Scientist: The target is the FeoA-like domain-containing protein of a Thermoprotei archaeon, and the binder is a nanobody.

Target sequence: MPSLSVNNKVFRITEVRGGLSLLQKLIPFGIYPGAKIKVLSIGRKGVLIEVNNSIVFLDNKIFSKIYYRG

Starting nanobody: QVQLQESGGGLVQAGGSLRLSCAAAGRTSGILLIGWFRQAPGKEREFVGTMQWGDGKLYYADSVKGRFIISRDNAKNTVYLQMNSLKPEDTAVYYCAANVKDPRTGTKSDYWGQGTQVTVSS

Computed backbone of the complex, before any changes:
């Protein structure tokens, strides 16, 4: 196994701020309160997450509106 | 442009069931989703579940999954929240909300009902 194994910690989304318009946009990707996510990479322009066995890139503005707990 | 009216709240014993209704009136052709939210005293409003209007897909908060069921009566423009196996922690004011796109301008707006109280006694 590569030493690049990422932290497999699963987080649960507790809140999506930004009104119903943002929630409506994110729900098809599986991003909503109660969903489980893994944070795969944190970059300068945004965050790469795994949700519903799919990989999604969220820019910093959108990710800042997603609240979660470990 | 859209008016939402919740009904069906009340007092119920733990383990019981209750069905909430959300009647949508007005310019309903632009609805993108209708969802349920709740707010307990001293807490922030929290997401319960939603229906995507176009494909009917349902999404639930983890705390209610398996106990709450969202359904729709297209003939009446009404969305229901069937609440089963109720717990005291489910006590809250329940709100229906819709995200609606104006087909002329493309503007999206959120509409909220007035809320209906659900009280679950132990």
């Amino acid at each position: 196994m590569p030493s690049l194994s990422v932290n497999n910690k699963v987080f649960r989304i507790t809140e999506v701020r930004g009104g119903l318009s943002l929630l409506q946009k994110l729900i098809p990707f599986g991003i909503y309160p109660g969903a489980k996510i893994k944070v795969l990479s944190i970059g300068r322009k945004g965050v790469l997450i795994e949700v519903n066995n799919s990989i999604v890139f969220l820019d910093n503005k959108i990710f800042s509106k997603i609240y979660y707990r470990g | 442009q859209v008016q939402l009216q919740e009904s069906g709240g009340g007092l119920v014993q733990a383990g019981g069931s209750l069905r909430l209704s959300c009647a949508a009136a007005g310019r309903t052709s632009g609805i993108l989703l209708i969802g349920w939210f709740r707010q307990a005293p001293g807490k922030e409003r929290e997401f319960v579940g939603t229906m995507q209007w176009g494909d009917g897909k349902l999404y639930y908060a983890d705390s209610v999954k398996g106990r709450f069921i969202i359904s729709r009566d297209n003939a009446k423009n009404t969305v229901y929240l069937q609440m089963n196996s109720l717990k005291p922690e489910d006590t809250a004011v329940y709100y229906c909300a819709a995200n609606v796109k104006d087909p002329r301008t493309g503007t999206k707006s959120d509409y909220w009902g007035q809320g209906t109280q659900v009280t679950v006694s132990s």

Where is the site?

Colleague: It centres on the target's helical stretch from Leu20 to Pro28 and the loop carrying Tyr32 and Pro33. Numbering is sequential along each chain, not by an antibody scheme. All structures and binding outcomes here come from computation, not measurement.

Scientist: The first step changes the binder's Leu33 to His, Lys108 to Leu and Asp110 to Val. What happens?

Colleague: Predicted binding is reduced, with no reliable pose. Valine cannot reproduce Asp110's hydrogen bond to the backbone of target Leu20, though any of the three replacements could be responsible.

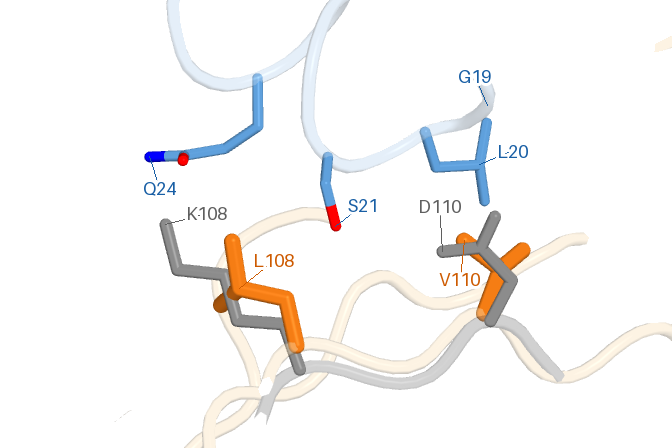
Asp110 to Val and Lys108 to Leu overlaid on the earlier pose near target Leu20 and Ser21, with old side chains gray, new ones orange and target residues blue. Only one of the repeated predictions is pictured each time, with dashes for its possible hydrogen bonds; only those that persist from model to model count as bonds in the text.

Scientist: What about Leu32 to Tyr, Tyr59 to Asn and Ala97 to Ile?

Colleague: A predicted loss, with the docking uncertain. Tyr59 lies against target Ile27 and Tyr32, which small, polar asparagine may cover poorly. The starting design stays.

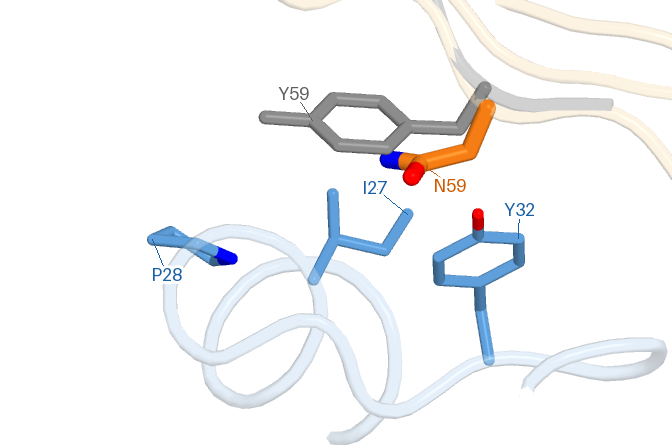
Tyr59 to Asn overlaid on the earlier pose near target Ile27, Pro28 and Tyr32.

Scientist: And Asn99 to Trp, in CDR3?

Colleague: That is expected to reduce affinity, and no clear pose emerges. Asn99 touches target Leu20 and hydrogen-bonds to Ser21; tryptophan may be too bulky there.

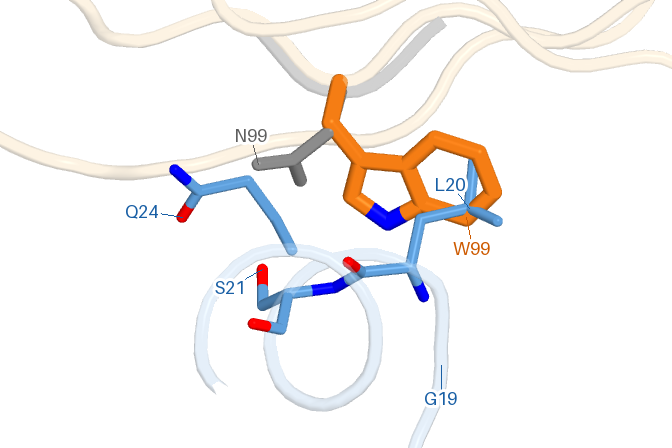
Asn99 to Trp overlaid on the earlier pose near target Leu20 and Ser21.

Scientist: Leu32 to Tyr alone, in CDR1?

Colleague: A predicted gain, so it is kept. The effect seems indirect, since tyrosine gives up leucine's contact with target Gln24. Meanwhile, binder Leu33 reaches target Leu20 and Asp110 gains hydrogen bonds to target Ser21, although binder Gln52 loosens from target Ile27.

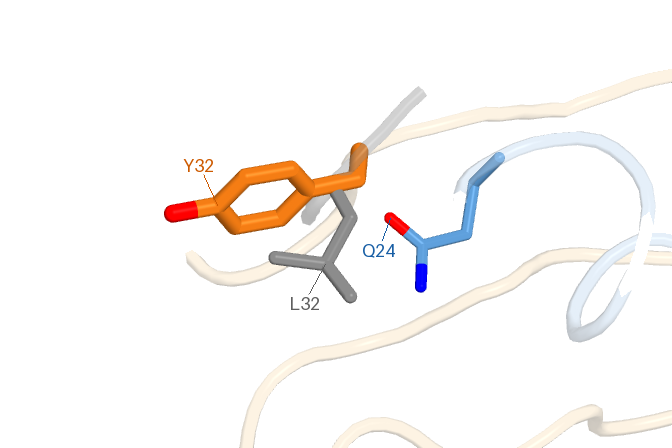
Leu32 to Tyr beside target Gln24.

Scientist: Ile34 to Leu with Asp110 to Asn?

Colleague: Predicted binding drops sharply, leaving no dependable pose. Ile34 only grazes the target, while Asp110 bonds to the backbone of target Leu20 and Ser21. A carboxylate suits the exposed amides at a helix's start, so losing that charge is my main suspect.

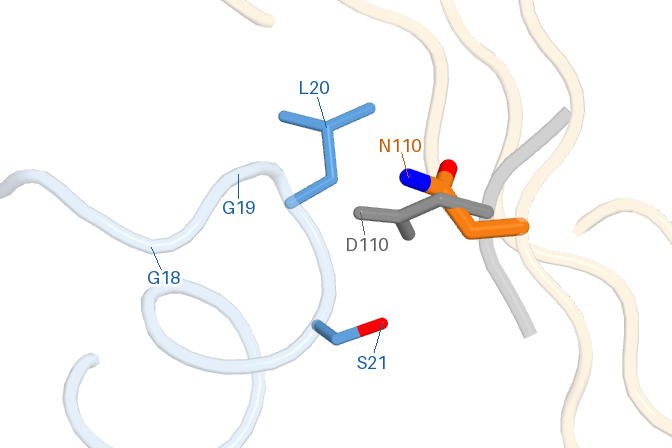
Asp110 to Asn overlaid on the earlier pose near target Leu20 and Ser21.

Scientist: Gln52 to Tyr and Lys108 to Thr?

Colleague: Predicted binding is essentially unchanged, so neither is kept. Tyr52 rests more fully on target Ile27, while Thr108 lacks lysine's hydrogen bond to target Gln24. These may offset each other, or both matter little.

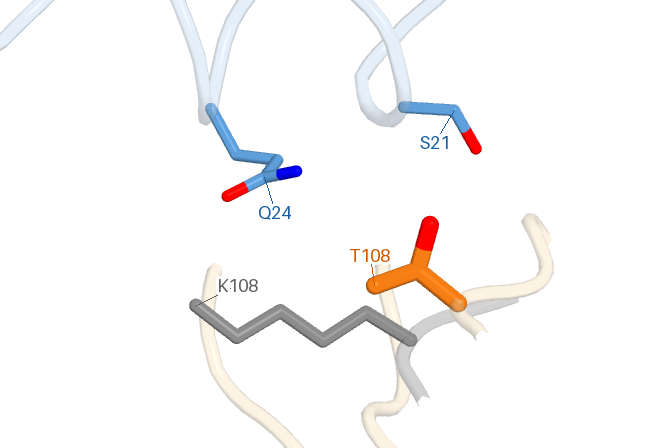
Lys108 to Thr near target Ser21 and Gln24.

Scientist: What does Asp110 to Phe do?

Colleague: It brings a large predicted loss and an unresolved pose. The bulky ring cannot accept aspartate's hydrogen bonds from target Leu20 and Ser21, which suggests they anchor the binder.

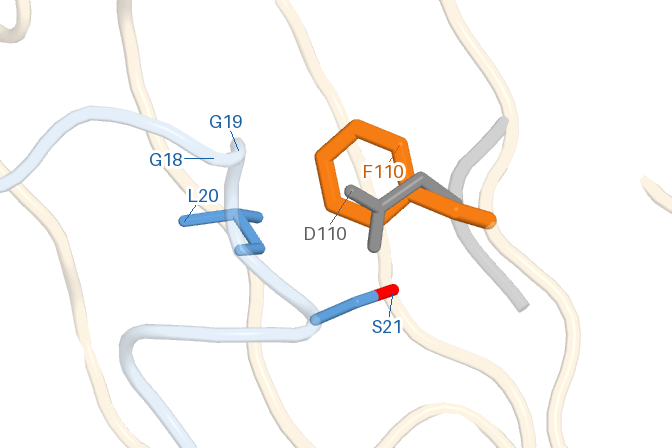
Asp110 to Phe overlaid on the earlier pose near target Leu20 and Ser21.

Scientist: Asp55 to Arg, in CDR2?

Colleague: It is expected to enhance affinity greatly, and is carried forward. Neither side chain holds a steady target contact, so direct contacts don't explain it. The pose shifts: binder Glu44 gains a salt bridge to target Arg69, and Phe37 meets target Leu23. Binder Phe47 leaves target Leu23 and Pro33, and Tyr59 leaves target Tyr32.

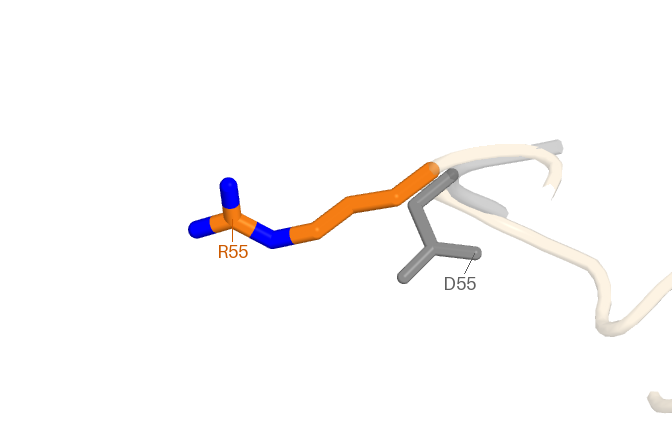
Asp55 to Arg, with the old binder overlaid on the new pose.

Scientist: Tyr59 to Met with Asp110 to Pro?

Colleague: Predicted binding is much reduced, and the placement is unclear. Proline cannot make aspartate's bond to target Leu20, and methionine replaces a ring lying on target Ile27 and Pro28. Either could contribute.

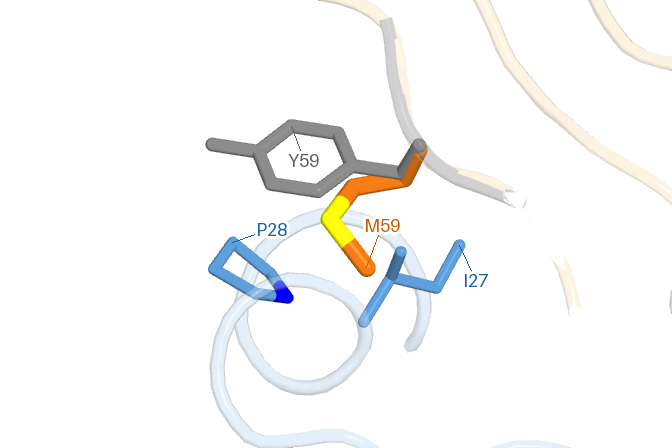
Tyr59 to Met overlaid on the earlier pose near target Ile27 and Pro28.

Scientist: Leu33 to Tyr and Ala97 to Ser?

Colleague: A predicted loss. Position 33 keeps target Gln24 but trades Leu20 for Ile27, while position 97 remains peripheral. The pose moves and binder Glu44 pairs with target Arg17 instead of Arg69, perhaps because tyrosine needs more room.

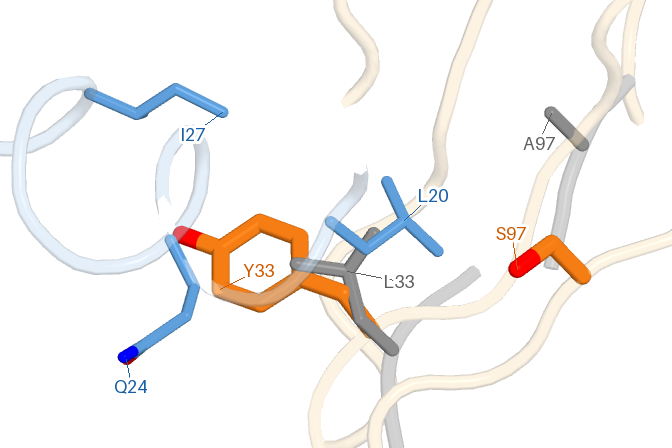
Leu33 to Tyr and Ala97 to Ser near target Leu20, Gln24 and Ile27.

Scientist: Gln52 to Asp?

Colleague: Predicted binding holds level, so it isn't adopted. Glutamine only brushes target Gln24, and aspartate makes no lasting contact, so little seems at stake.

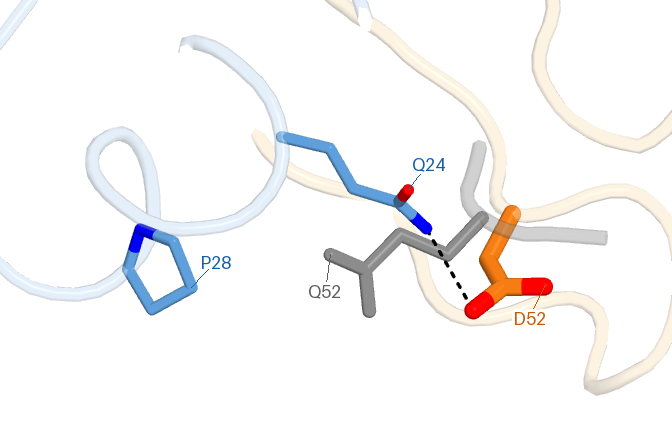
Gln52 to Asp near target Gln24 and Pro28.

Scientist: Tyr32 to Ser, Ala98 to His and Asn99 to Arg?

Colleague: These are expected to reduce affinity substantially, with no trustworthy pose. Positions 98 and 99 both grow beside target Leu20, which may crowd it, and the ring now touching target Gln24 is removed.

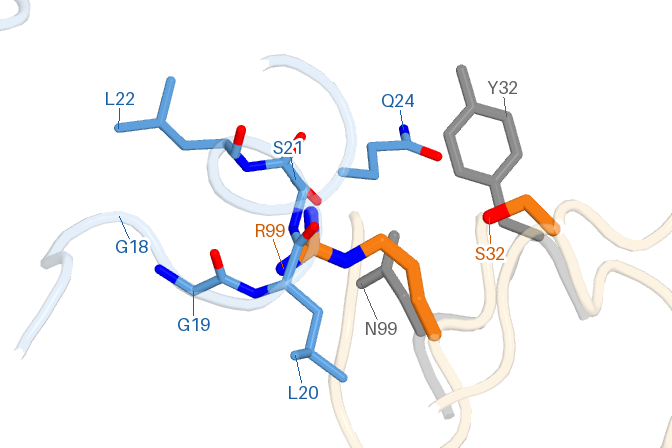
Asn99 to Arg and Tyr32 to Ser overlaid on the earlier pose near target Leu20, Ser21 and Gln24.

Scientist: Gln52 to Asp together with Asn99 to Ser?

Colleague: Predicted binding is improved, and both are kept. Since Asp52 alone is neutral, serine probably makes the difference. It loses the hydrogen bond to target Ser21 but still touches Leu20, so small size may matter more than that bond.

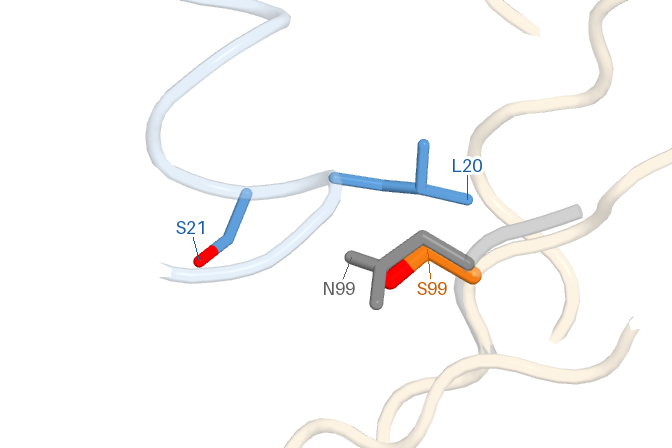
Asn99 to Ser beside target Leu20 and Ser21.

Scientist: Thr28 to Leu, Tyr32 to Thr and Thr50 to Ser?

Colleague: The trio gives a predicted gain and becomes the best design so far. Thr32 hydrogen-bonds to target Gln24 through backbone and side chain, where tyrosine simply leaned on it. Ser50 eases off target Ile27, and Leu28 has no steady contact. The new bonds are a plausible cause, but no replacement is isolated.

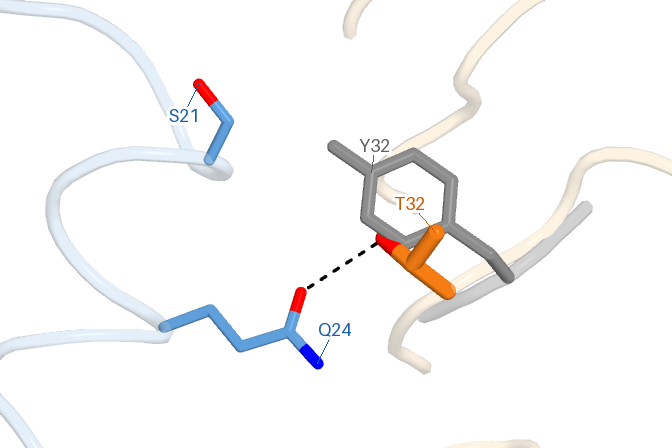
Tyr32 to Thr near target Ser21 and Gln24.

Scientist: Leu33 to Gln, Ala98 to Thr and Lys108 to Val?

Colleague: Predicted binding is reduced. Gln33 still touches target Gln24, but that residue loses its hydrogen bonds to binder Asp52 and the Thr32 backbone, which may explain the decline. Thr98 stays marginal, and Val108 hardly reaches target Ser21.

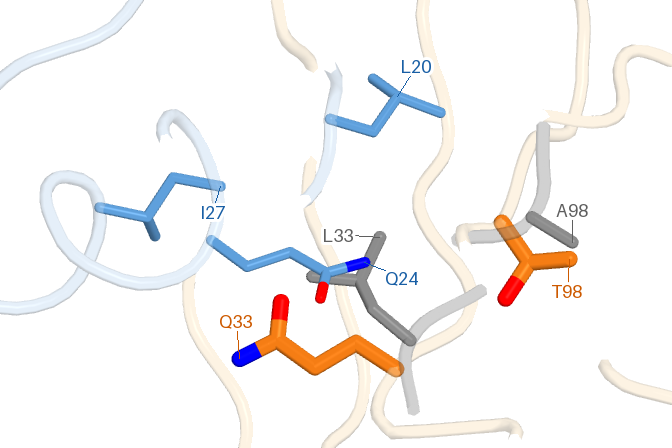
Leu33 to Gln and Ala98 to Thr near target Leu20, Gln24 and Ile27.

Scientist: Lys108 to Arg?

Colleague: There is no appreciable predicted change, so lysine stays. Arginine keeps the contact with target Ser21, and losing the close approach to the like-charged target Lys25 brings no evident benefit.

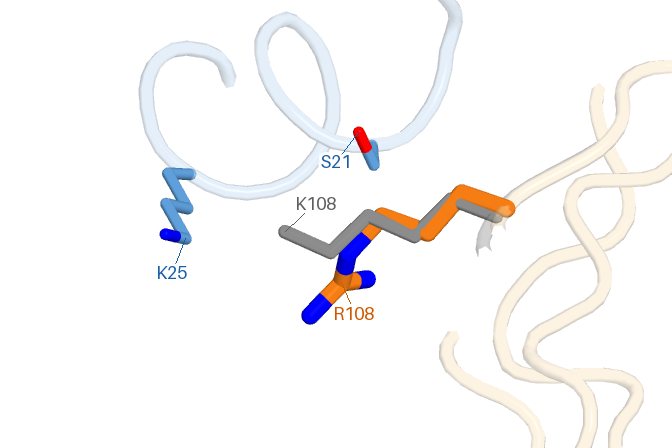
Lys108 to Arg near target Ser21 and Lys25.

Scientist: Tyr59 to Gly and Asp110 to Glu?

Colleague: A large predicted loss. Glycine gives up nearly all of tyrosine's contact with target Ile27 and Pro28. Glutamate keeps the backbone bond to target Leu20 but loses Gly19. I suspect the missing ring, though both may contribute.

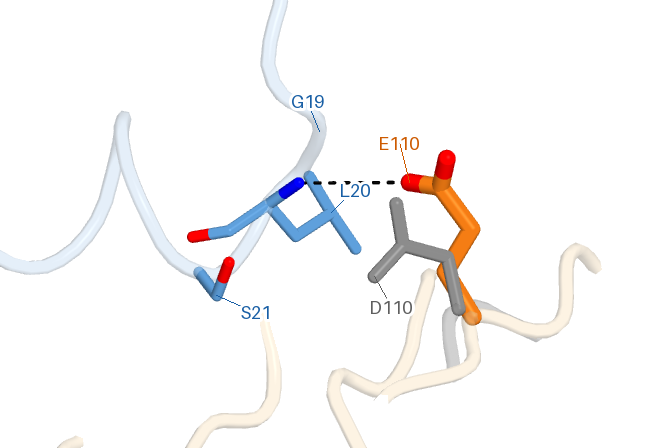
Asp110 to Glu near target Gly19, Leu20 and Ser21.

Scientist: Tyr59 to Leu with Lys108 to Leu?

Colleague: The pair is expected to reduce affinity. Both leucines retain the old target partners, Ile27 and Pro28 for position 59 and Ser21 for 108, but binder Trp112 loses target Leu20. Leucine may seat the binder less well than a flat ring does.

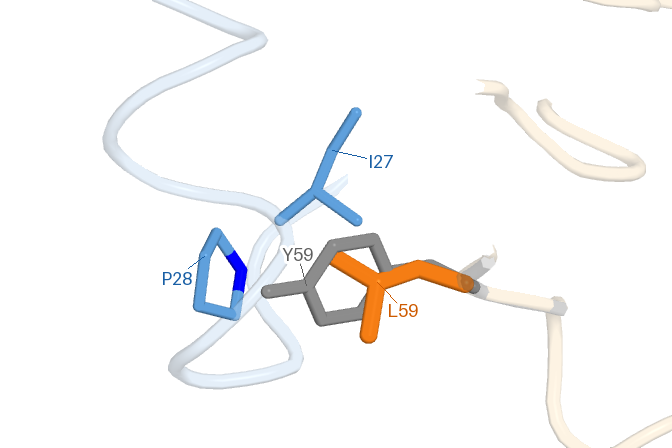
Tyr59 to Leu beside target Ile27 and Pro28.

Scientist: And Lys108 to Thr alone?

Colleague: Predicted binding is about the same, so it isn't kept. Threonine adds a hydrogen bond to target Ser21 and removes the charge near Lys25, yet neither appears to matter much.

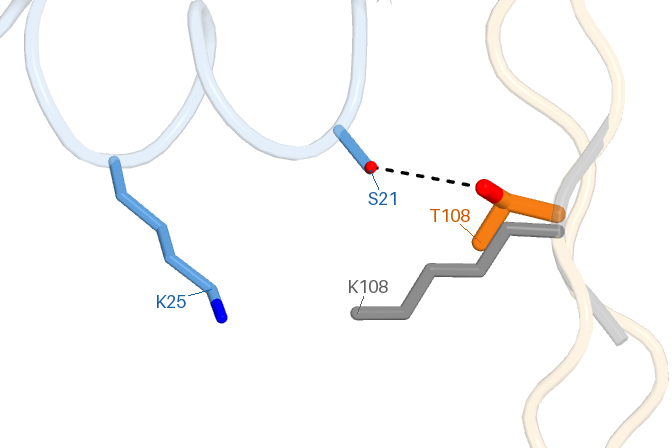
Lys108 to Thr near target Ser21 and Lys25.

Scientist: Which design is best overall?

Colleague: The one carrying Thr28 to Leu, Leu32 to Thr, Thr50 to Ser, Gln52 to Asp, Asp55 to Arg and Asn99 to Ser. Its predicted binding is far better than the starting design's, and its modelled interface is confident.

Final sequence: QVQLQESGGGLVQAGGSLRLSCAAAGRLSGITLIGWFRQAPGKEREFVGSMDWGRGKLYYADSVKGRFIISRDNAKNTVYLQMNSLKPEDTAVYYCAASVKDPRTGTKSDYWGQGTQVTVSS

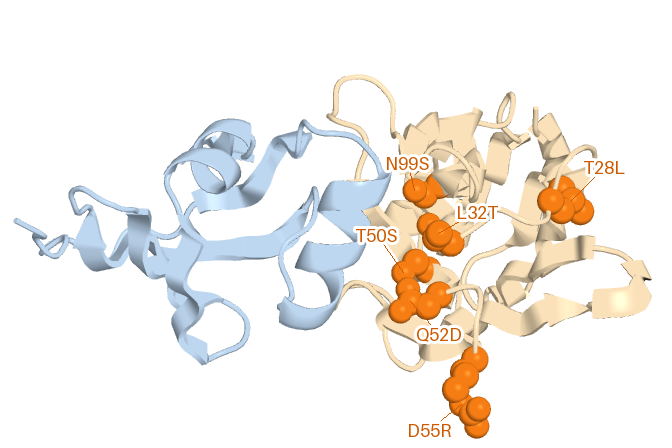
The final complex, with the target pale blue, the binder pale orange and side chains that differ from the start as orange spheres.

Scientist: So what does this target want from a binder?

Colleague: The predictions favor surrounding target Leu20 with the binder's aromatic Phe37 and Trp112, a small Ser99, and Asp110 bonding to its backbone. Target Gln24 suits polar partners, binder Thr32 and Asp52, with Leu33 alongside. The hydrophobic patch of target Ile27, Pro28 and Tyr32 takes the rings of binder Phe47 and Tyr59. Binder Glu44 pairs with target Arg69, and arginine is favored at binder position 55 despite making no steady contact. Position 108 tolerates lysine, arginine or threonine.

The predictions argue against bulk at binder position 99 and against replacing Asp110. Replacing Tyr59 or Leu33 also looks unfavorable, although those replacements only appear in combination with others.